# Nanobody changes against ATP phosphoribosyltransferase

The target is ATP phosphoribosyltransferase from Lacticaseibacillus paracasei.

Target sequence: MTLTIALTKGRTETQVLPLLAAAGIHCEAIQAKSRRLIFADDPSFHFILVKAPEVLTYLNHGTVDIGIVGSDILAEQGHRQFDMLDLNTGRCRFILASTADFDPKQTKRKLIATKYPHIAQQYFQKQGEDVEIIKIEGSVELAPLTGMADAIVDITETGTTLRENHLKVFAELASVSTHLVVNRLALKQKRTEIYQLIQSLQKVRPQEASL

Starting nanobody, numbered sequentially rather than by an antibody scheme: EVQLVESGGGVVQPGGSLRLSCAASGFEFILYQMHWVRQAPGKGPEWVSSISLFSSTKLYADSVKGRFTISRDNSKNTLYLQMNSLRPEDTALYYCARTEPGYIFQELDLSEIDYSSQGTLVTVSS

This is the structural model for those sequences.
Amino acid sequence: MTLTIALTKGRTETQVLPLLAAAGIHCEAIQAKSRRLIFADDPSFHFILVKAPEVLTYLNHGTVDIGIVGSDILAEQGHRQFDMLDLNTGRCRFILASTADFDPKQTKRKLIATKYPHIAQQYFQKQGEDVEIIKIEGSVELAPLTGMADAIVDITETGTTLRENHLKVFAELASVSTHLVVNRLALKQKRTEIYQLIQSLQKVRPQEASL
Amino acid sequence: EVQLVESGGGVVQPGGSLRLSCAASGFEFILYQMHWVRQAPGKGPEWVSSISLFSSTKLYADSVKGRFTISRDNSKNTLYLQMNSLRPEDTALYYCARTEPGYIFQELDLSEIDYSSQGTLVTVSS
């Protein structure tokens, strides 16, 4: 049977395609620079390229069998499908950041700007701290620079953007990487194909699975 | 019928080691995230560790990080917890639990557990 995969376009696609190719999937058309979004070149694997927030939408609708997406999306949006494999690509960190003069022990209720209100709320609830969360859709780095918020919760890979904007990391909340998520009904109908794919990817994914 | 049966508990001196096992039956083990939870005398349950379906992600509570190692063998339907450098405060009833696969941000929400074992007592004392 054919497996249909929603693949997050952009950086994730670039990092994951070599793993898919090493697992025996014909990825030449996807690797070619084009504006195509749908690929059926491999007889066993079809792809759609989508934006990260939309992967779970396609997966939950049942339009695709498999989603390849960052765990930041899984953590923030929640999901009811099976998180089957950490591909160990796209490693980033969720962080709490602000300007150097930020006092993480301040007595005033903190204003936290983030694209990830659910994750931010969970973090501060675990710390036993009540905070106000401001959801921002764009560049959150501006919030502490302009005084809109006391700090931000965001993802970062190298920290370069933070440093260039004179922001410091005050806490690391979690690690983020690219995960393979499977539709619950697809696993019942296409179990053998899905297990074979997962086993092939486990052999070729980066070794840094722990911590 | 779902069964989780743990073993390996006992009495050990501080600094010692124990290995807990949890044998699963009655369900497809590979489809579930597996967890260790402990309950010390007079306290509520405390999440200890979690492992993803294919061991690709392992998470630990801060209190055990660096001392405990979770693992699973999907061919044997068995979950393990290797406990090293044991301390008196590790004394508790340890049980294994399962959840449907989901992303765990920092620690398991214990309300997500749909089945857990009865537990095995670990006592760390001189």

Every structure and every effect on binding described here is computed, not measured.

## The first and second binding loops

Trial 1. The starting design is the first template, the best design so far against which a change is judged. Its Glu28 forms a salt bridge with target Arg191. What is the expected effect of E28D on binding?

Prediction: It is expected to diminish binding greatly, and the binder gets no reliable placement. Aspartate keeps the charge but is one carbon shorter, so it may fail to reach the arginine.

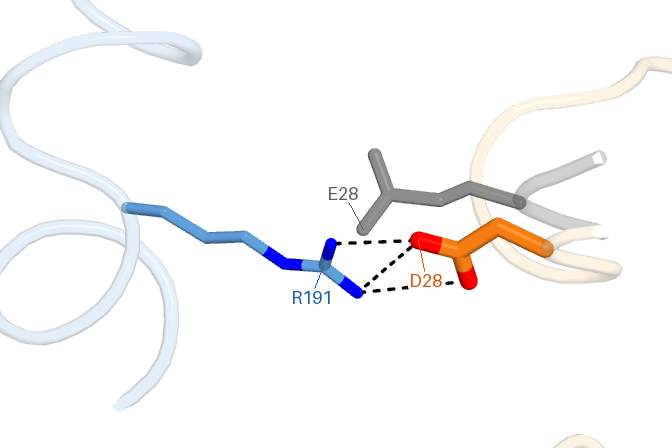
E28D beside target Arg191, with the old side chain in gray, the new one in orange and the target's residues in blue. Throughout, dashed lines are the polar contacts of just the one model drawn; a bond that most other predictions lack is treated as absent in the text.

Trial 2. Binder Ser56 rests against target Asp86 and hydrogen-bonds to its backbone, while binder Gly102, in the third loop, grazes target His79 and Asp83. Is S56Y/G102H likely to improve, impair or maintain binding?

Prediction: It likely impairs binding severely, leaving the pose uncertain. Both positions gain a ring that could crowd the interface, and their effects cannot be separated.

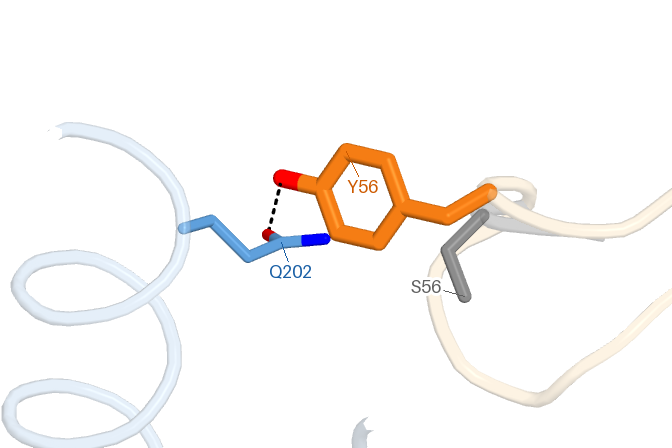
S56Y near target Gln202, with the old binder laid onto the new pose.

## The third loop

Trial 3. Binder Tyr103 lies against target Ser71, Leu74, Ala75 and His179 and hydrogen-bonds to the backbone of target Ser175. Does Y103K strengthen predicted binding?

Prediction: No, modelled binding gets far weaker, and no dependable complex emerges. A flexible, charged lysine is probably a poor substitute for a flat ring on this partly nonpolar helix surface.

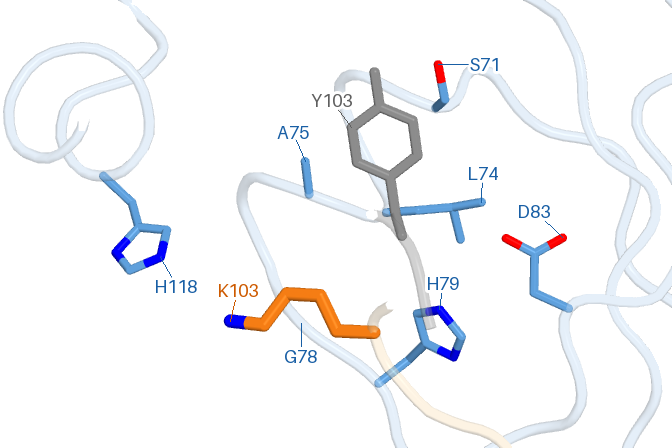
Y103K among target residues including Ser71, Leu74, Ala75 and Asp83.

Trial 4. Binder Phe105 nestles among target Phe94, Ile119, Tyr123, Leu173 and Ala174. True or false: would F105W boost predicted affinity?

Prediction: False; predicted affinity goes down, and the binder's position becomes doubtful. Tryptophan is also aromatic, but may be too large for this hydrophobic pocket.

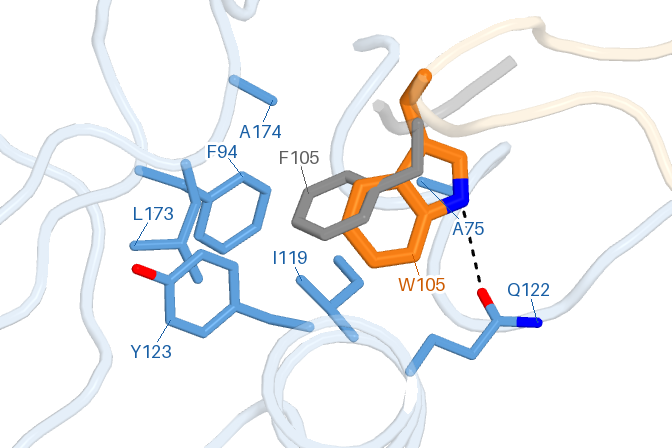
F105W among target residues including Phe94, Ile119, Tyr123 and Leu173.

Trial 5. Binder Gln106 hydrogen-bonds to the backbone of target Leu173, and binder Glu107 leans on target Lys126. Is Q106G/E107P predicted to bind worse than the template?

Prediction: Yes, worse, with no trustworthy pose. Proline removes a negative charge near the lysine and restricts the backbone, while glycine loosens it. Either change could contribute.

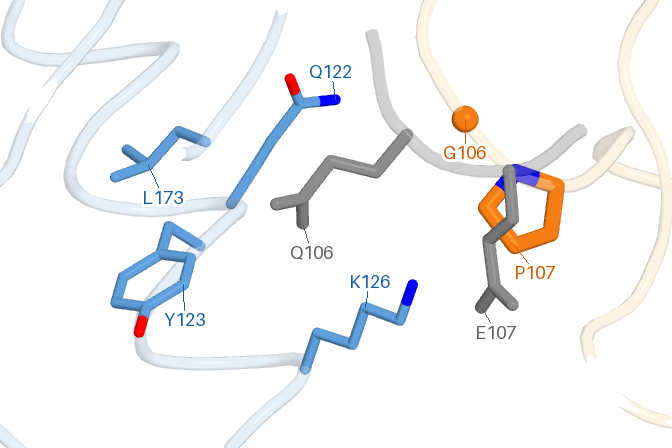
Q106G/E107P with target Gln122, Tyr123, Lys126 and Leu173.

Trial 6. Binder Gly102 skims target His79 and Asp83, and binder Phe105 occupies the pocket around target Phe94. Should G102S/F105S be considered a downgrade from the template?

Prediction: Yes, a large predicted downgrade, and the complex is poorly defined. Emptying the hydrophobic pocket is a plausible cause, although F105S is not tested alone.

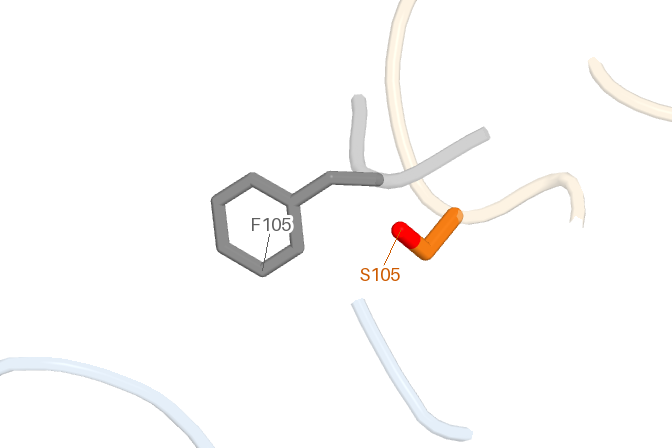
F105S, with the old binder laid onto the new pose and no target residue near enough to draw.

## Around target Arg191 and Phe82

Trial 7. Binder Leu31 touches target Leu187, and binder Gln106 hydrogen-bonds to the backbone of target Leu173. What effect is L31D/Q106G expected to have?

Prediction: It is expected to enhance binding, and this variant becomes the template. Asp31 forms a salt bridge with target Arg191 and both touches and hydrogen-bonds to target Tyr195. Gly106 has no lasting contact. Binder Leu53 and Phe54 also meet Tyr195, though binder Ser56 loses its hydrogen bond to Asp86. The new charge pair probably helps, but this trial alone cannot divide the credit.

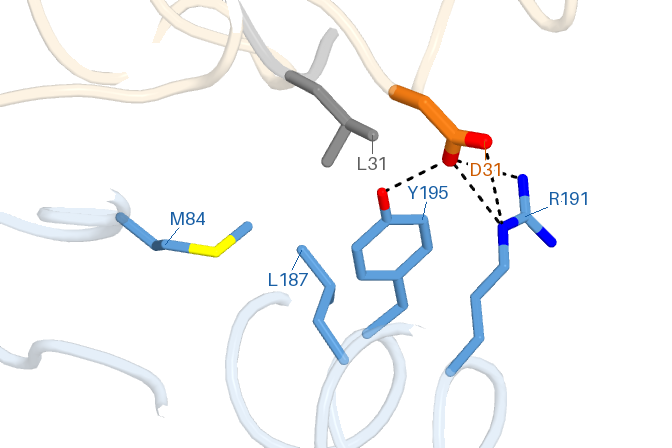
L31D with target Met84, Leu187, Arg191 and Tyr195.

Trial 8. Binder Pro101 sits against target Phe82 and Met84, sharing a backbone hydrogen bond with Phe82. Binder Gly102 brushes target Arg80 through Asp83. Would you estimate that P101F/G102F improves, impairs or maintains binding?

Prediction: It likely impairs binding severely, and no convincing pose is found. Losing proline's rigidity while adding two bulky rings may disrupt the backbone pairing with this target strand.

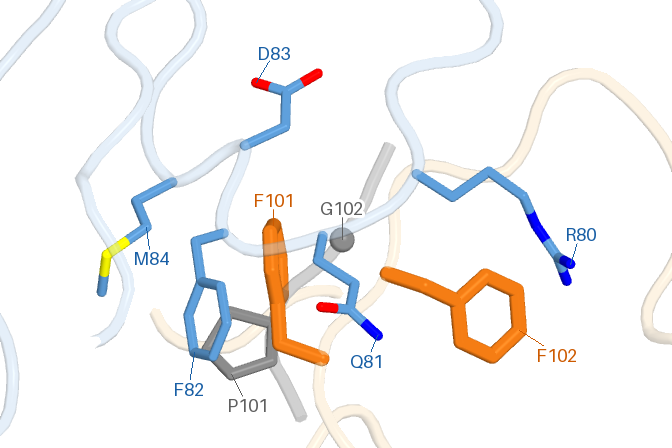
P101F/G102F beside target Arg80 through Met84.

Trial 9. Binder Glu28 still forms its salt bridge with target Arg191, in a template that now carries Asp31. Does E28D strengthen predicted binding?

Prediction: No, modelled binding stays about the same, so Glu28 is kept. Asp28 hardly reaches Arg191, while binder Asp109 and Glu112 gain salt bridges to target Arg80. Asp31 may now hold Arg191 well enough to cushion a change that is very costly in the starting design.

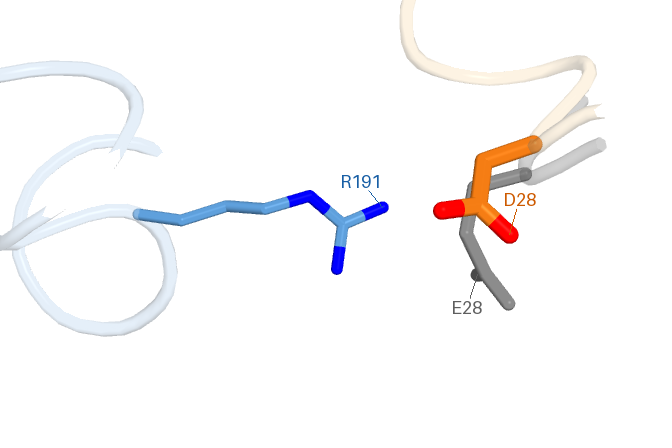
E28D beside target Arg191.

Trial 10. Binder Asp31 engages target Arg191 and Tyr195. True or false: would D31I raise predicted affinity?

Prediction: False; predicted affinity falls sharply, and the placement is unreliable. Isoleucine can supply neither the salt bridge nor the side-chain hydrogen bond, which probably explains the loss.

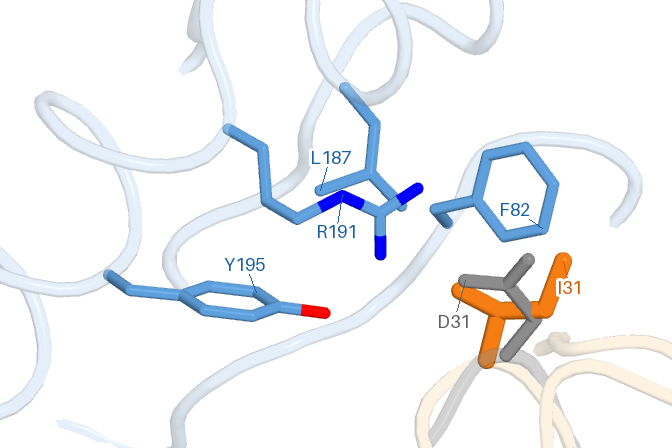
D31I with target Phe82, Leu187, Arg191 and Tyr195, the old binder laid onto the new pose.

Trial 11. Binder Gly102 makes only glancing contact with target Arg80 through Asp83. Is G102Q predicted to bind worse than the template?

Prediction: No, it is predicted to be far better, and it becomes the template. Gln102 itself only grazes target His79 and Asp83. However, binder Pro101 gains a backbone hydrogen bond with Asp83, and binder Tyr103 a hydrogen bond to target Ser71. Replacing flexible glycine may help by settling the loop.

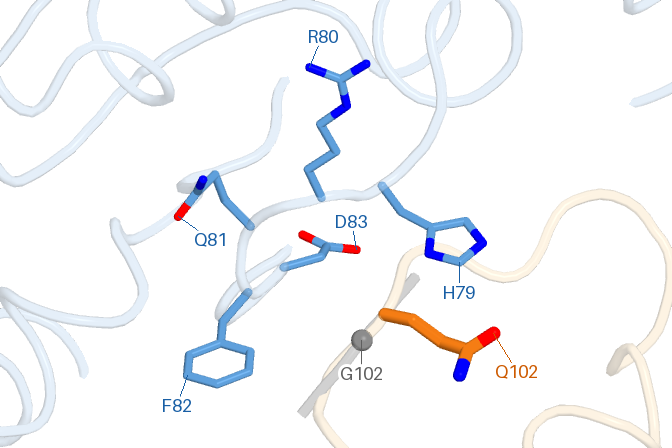
G102Q beside target His79 through Asp83.

Trial 12. Binder Ser55 has no consistent target partner, and binder Gln102 lightly touches target His79 and Asp83. Should S55Y/Q102Y count as a downgrade?

Prediction: No, essentially a lateral move in predicted binding, and the template stays. Tyr55 finds no partner, while Tyr102 hydrogen-bonds to target Arg80 and Arg184 and lies against Arg80 and Phe82. The second loop gains some contacts and loses others. New contacts at one position need not improve the whole design.

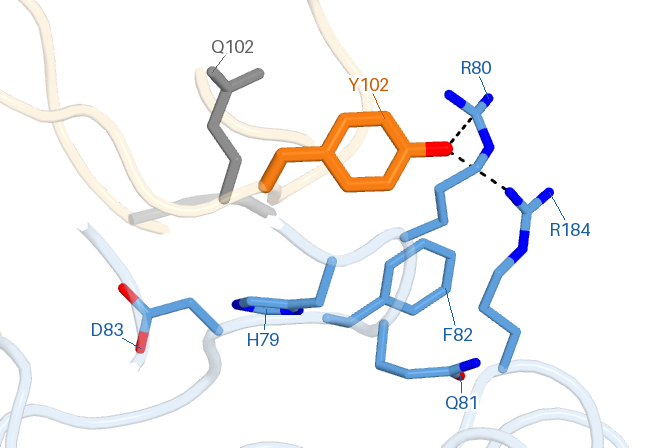
Q102Y with target residues including Arg80, Phe82 and Arg184.

Trial 13. Binder Asp31 pairs with target Arg191 and hydrogen-bonds to target Tyr195. What is the expected effect of D31L, which restores the starting residue?

Prediction: It is expected to diminish binding greatly, with no settled pose. Because Gly106 remains, this isolates the value of Asp31 in the current template and suggests that it drives the gain in trial 7.

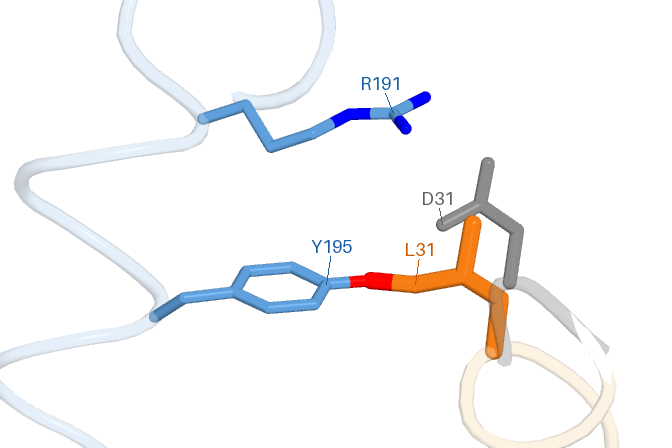
D31L with target Arg191 and Tyr195.

## Around target Met84 and Asp83

Trial 14. Binder Leu53 contacts target Met84 and Tyr195. Is L53F likely to improve, impair or maintain binding?

Prediction: It likely impairs binding severely. Phe53 meets target Met84 and Ile198, and the third loop trades the two hydrogen bonds gained in trial 11 for backbone bonds to target Phe82 and Arg80. The larger ring may push the binder into a less favorable alignment.

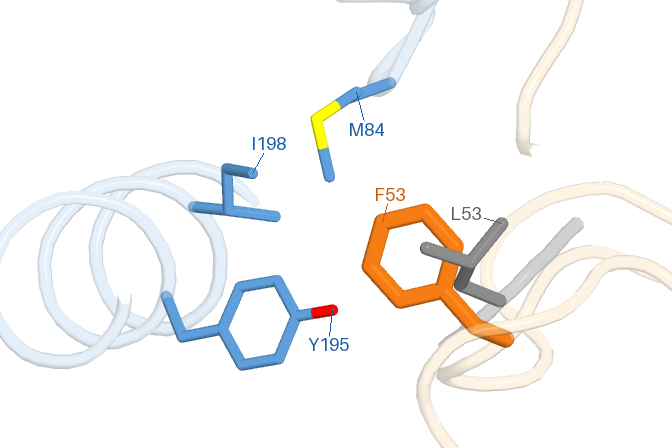
L53F with target Met84, Tyr195 and Ile198.

Trial 15. Binder Ser55 makes no persistent contact with the target. Does S55N strengthen predicted binding?

Prediction: No, modelled binding stays about the same, and Ser55 is kept. Asn55 also lacks a partner, which probably explains why the change matters so little.

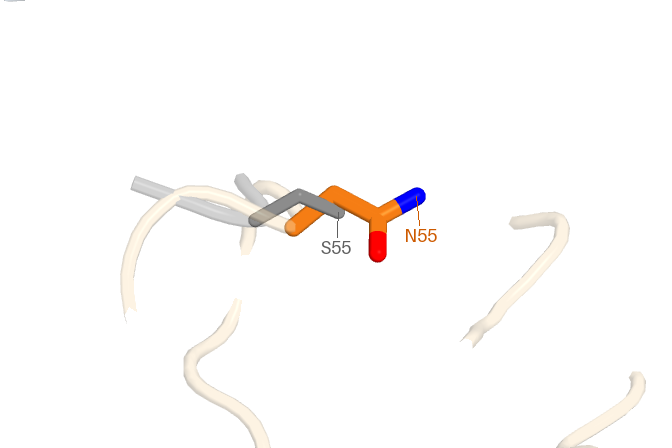
S55N, with no target residue close enough to draw.

Trial 16. Binder Leu53 rests on target Met84 and Tyr195. True or false: would L53G boost predicted affinity?

Prediction: False; predicted affinity stays roughly level, and Leu53 remains. Gly53 loses those contacts, while binder Asp31 settles against Tyr195 and binder Gln102 hydrogen-bonds to target His79. Position 53 seems to tolerate lost bulk much better than added bulk.

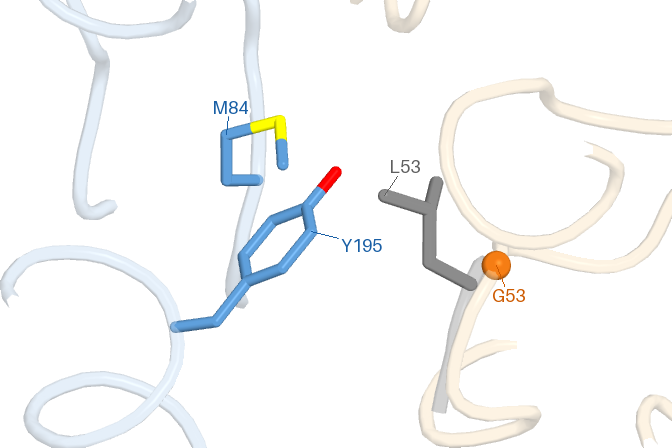
L53G with target Met84 and Tyr195.

Trial 17. Binder Gln33 has no stable contact with the target. Is Q33K predicted to bind worse than the template?

Prediction: No, it is predicted to be better, and the change is kept. Lys33 lies against target Asp83 and forms a salt bridge with it. Binder Ser56 regains its hydrogen bond to the backbone of target Asp86, although the second loop loses some contact with the target's helix. Lysine's reach and positive charge probably recruit an acidic partner that glutamine leaves unused.

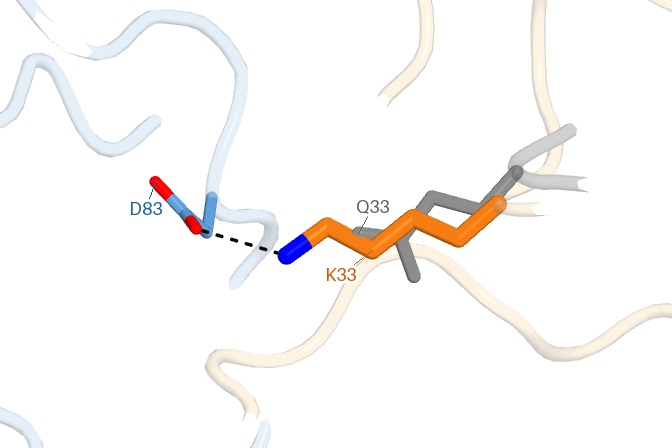
Q33K beside target Asp83.

## The whole interface

The best design carries L31D/Q33K/G102Q/Q106G and is predicted to bind far better than the start, with a confidently modelled interface.

Final sequence: EVQLVESGGGVVQPGGSLRLSCAASGFEFIDYKMHWVRQAPGKGPEWVSSISLFSSTKLYADSVKGRFTISRDNSKNTLYLQMNSLRPEDTALYYCARTEPQYIFGELDLSEIDYSSQGTLVTVSS

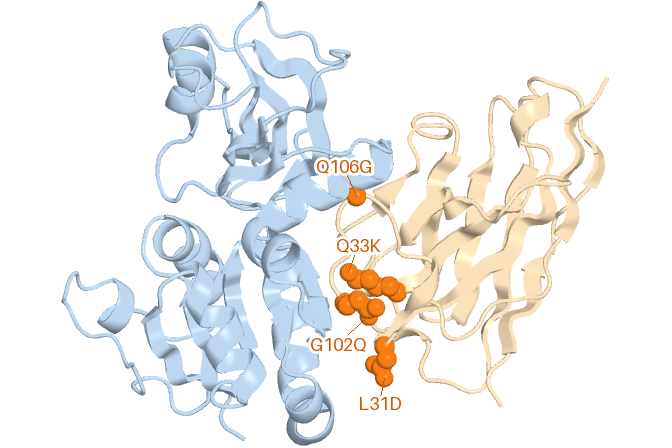
The final complex, with the target in pale blue, the binder in pale orange and the side chains that differ from the start as orange spheres.

The predictions favor a binder that matches the target's charges. Acidic residues at binder positions 28 and 31 face target Arg191, with Asp31 also bonding to target Tyr195, and lysine at 33 faces target Asp83. Binder Glu100 and Glu107 pair with target Arg184 and Lys126, though neither is tested alone.

In the third loop, they favor proline at 101 against the target strand, glutamine at 102 (tyrosine appears comparable), tyrosine at 103 against the helix bearing target Leu74, and phenylalanine at 105 in the pocket by target Phe94 and Ile119. Binder Phe54, never changed, covers target Tyr195 and Ile198. Position 55 is permissive, and 106 can do without a side chain.

The predictions disfavor leucine or isoleucine at 31, larger side chains at 53 or 105, lysine at 103, paired phenylalanines at 101 and 102, and a shorter acid at 28 when Asp31 is absent.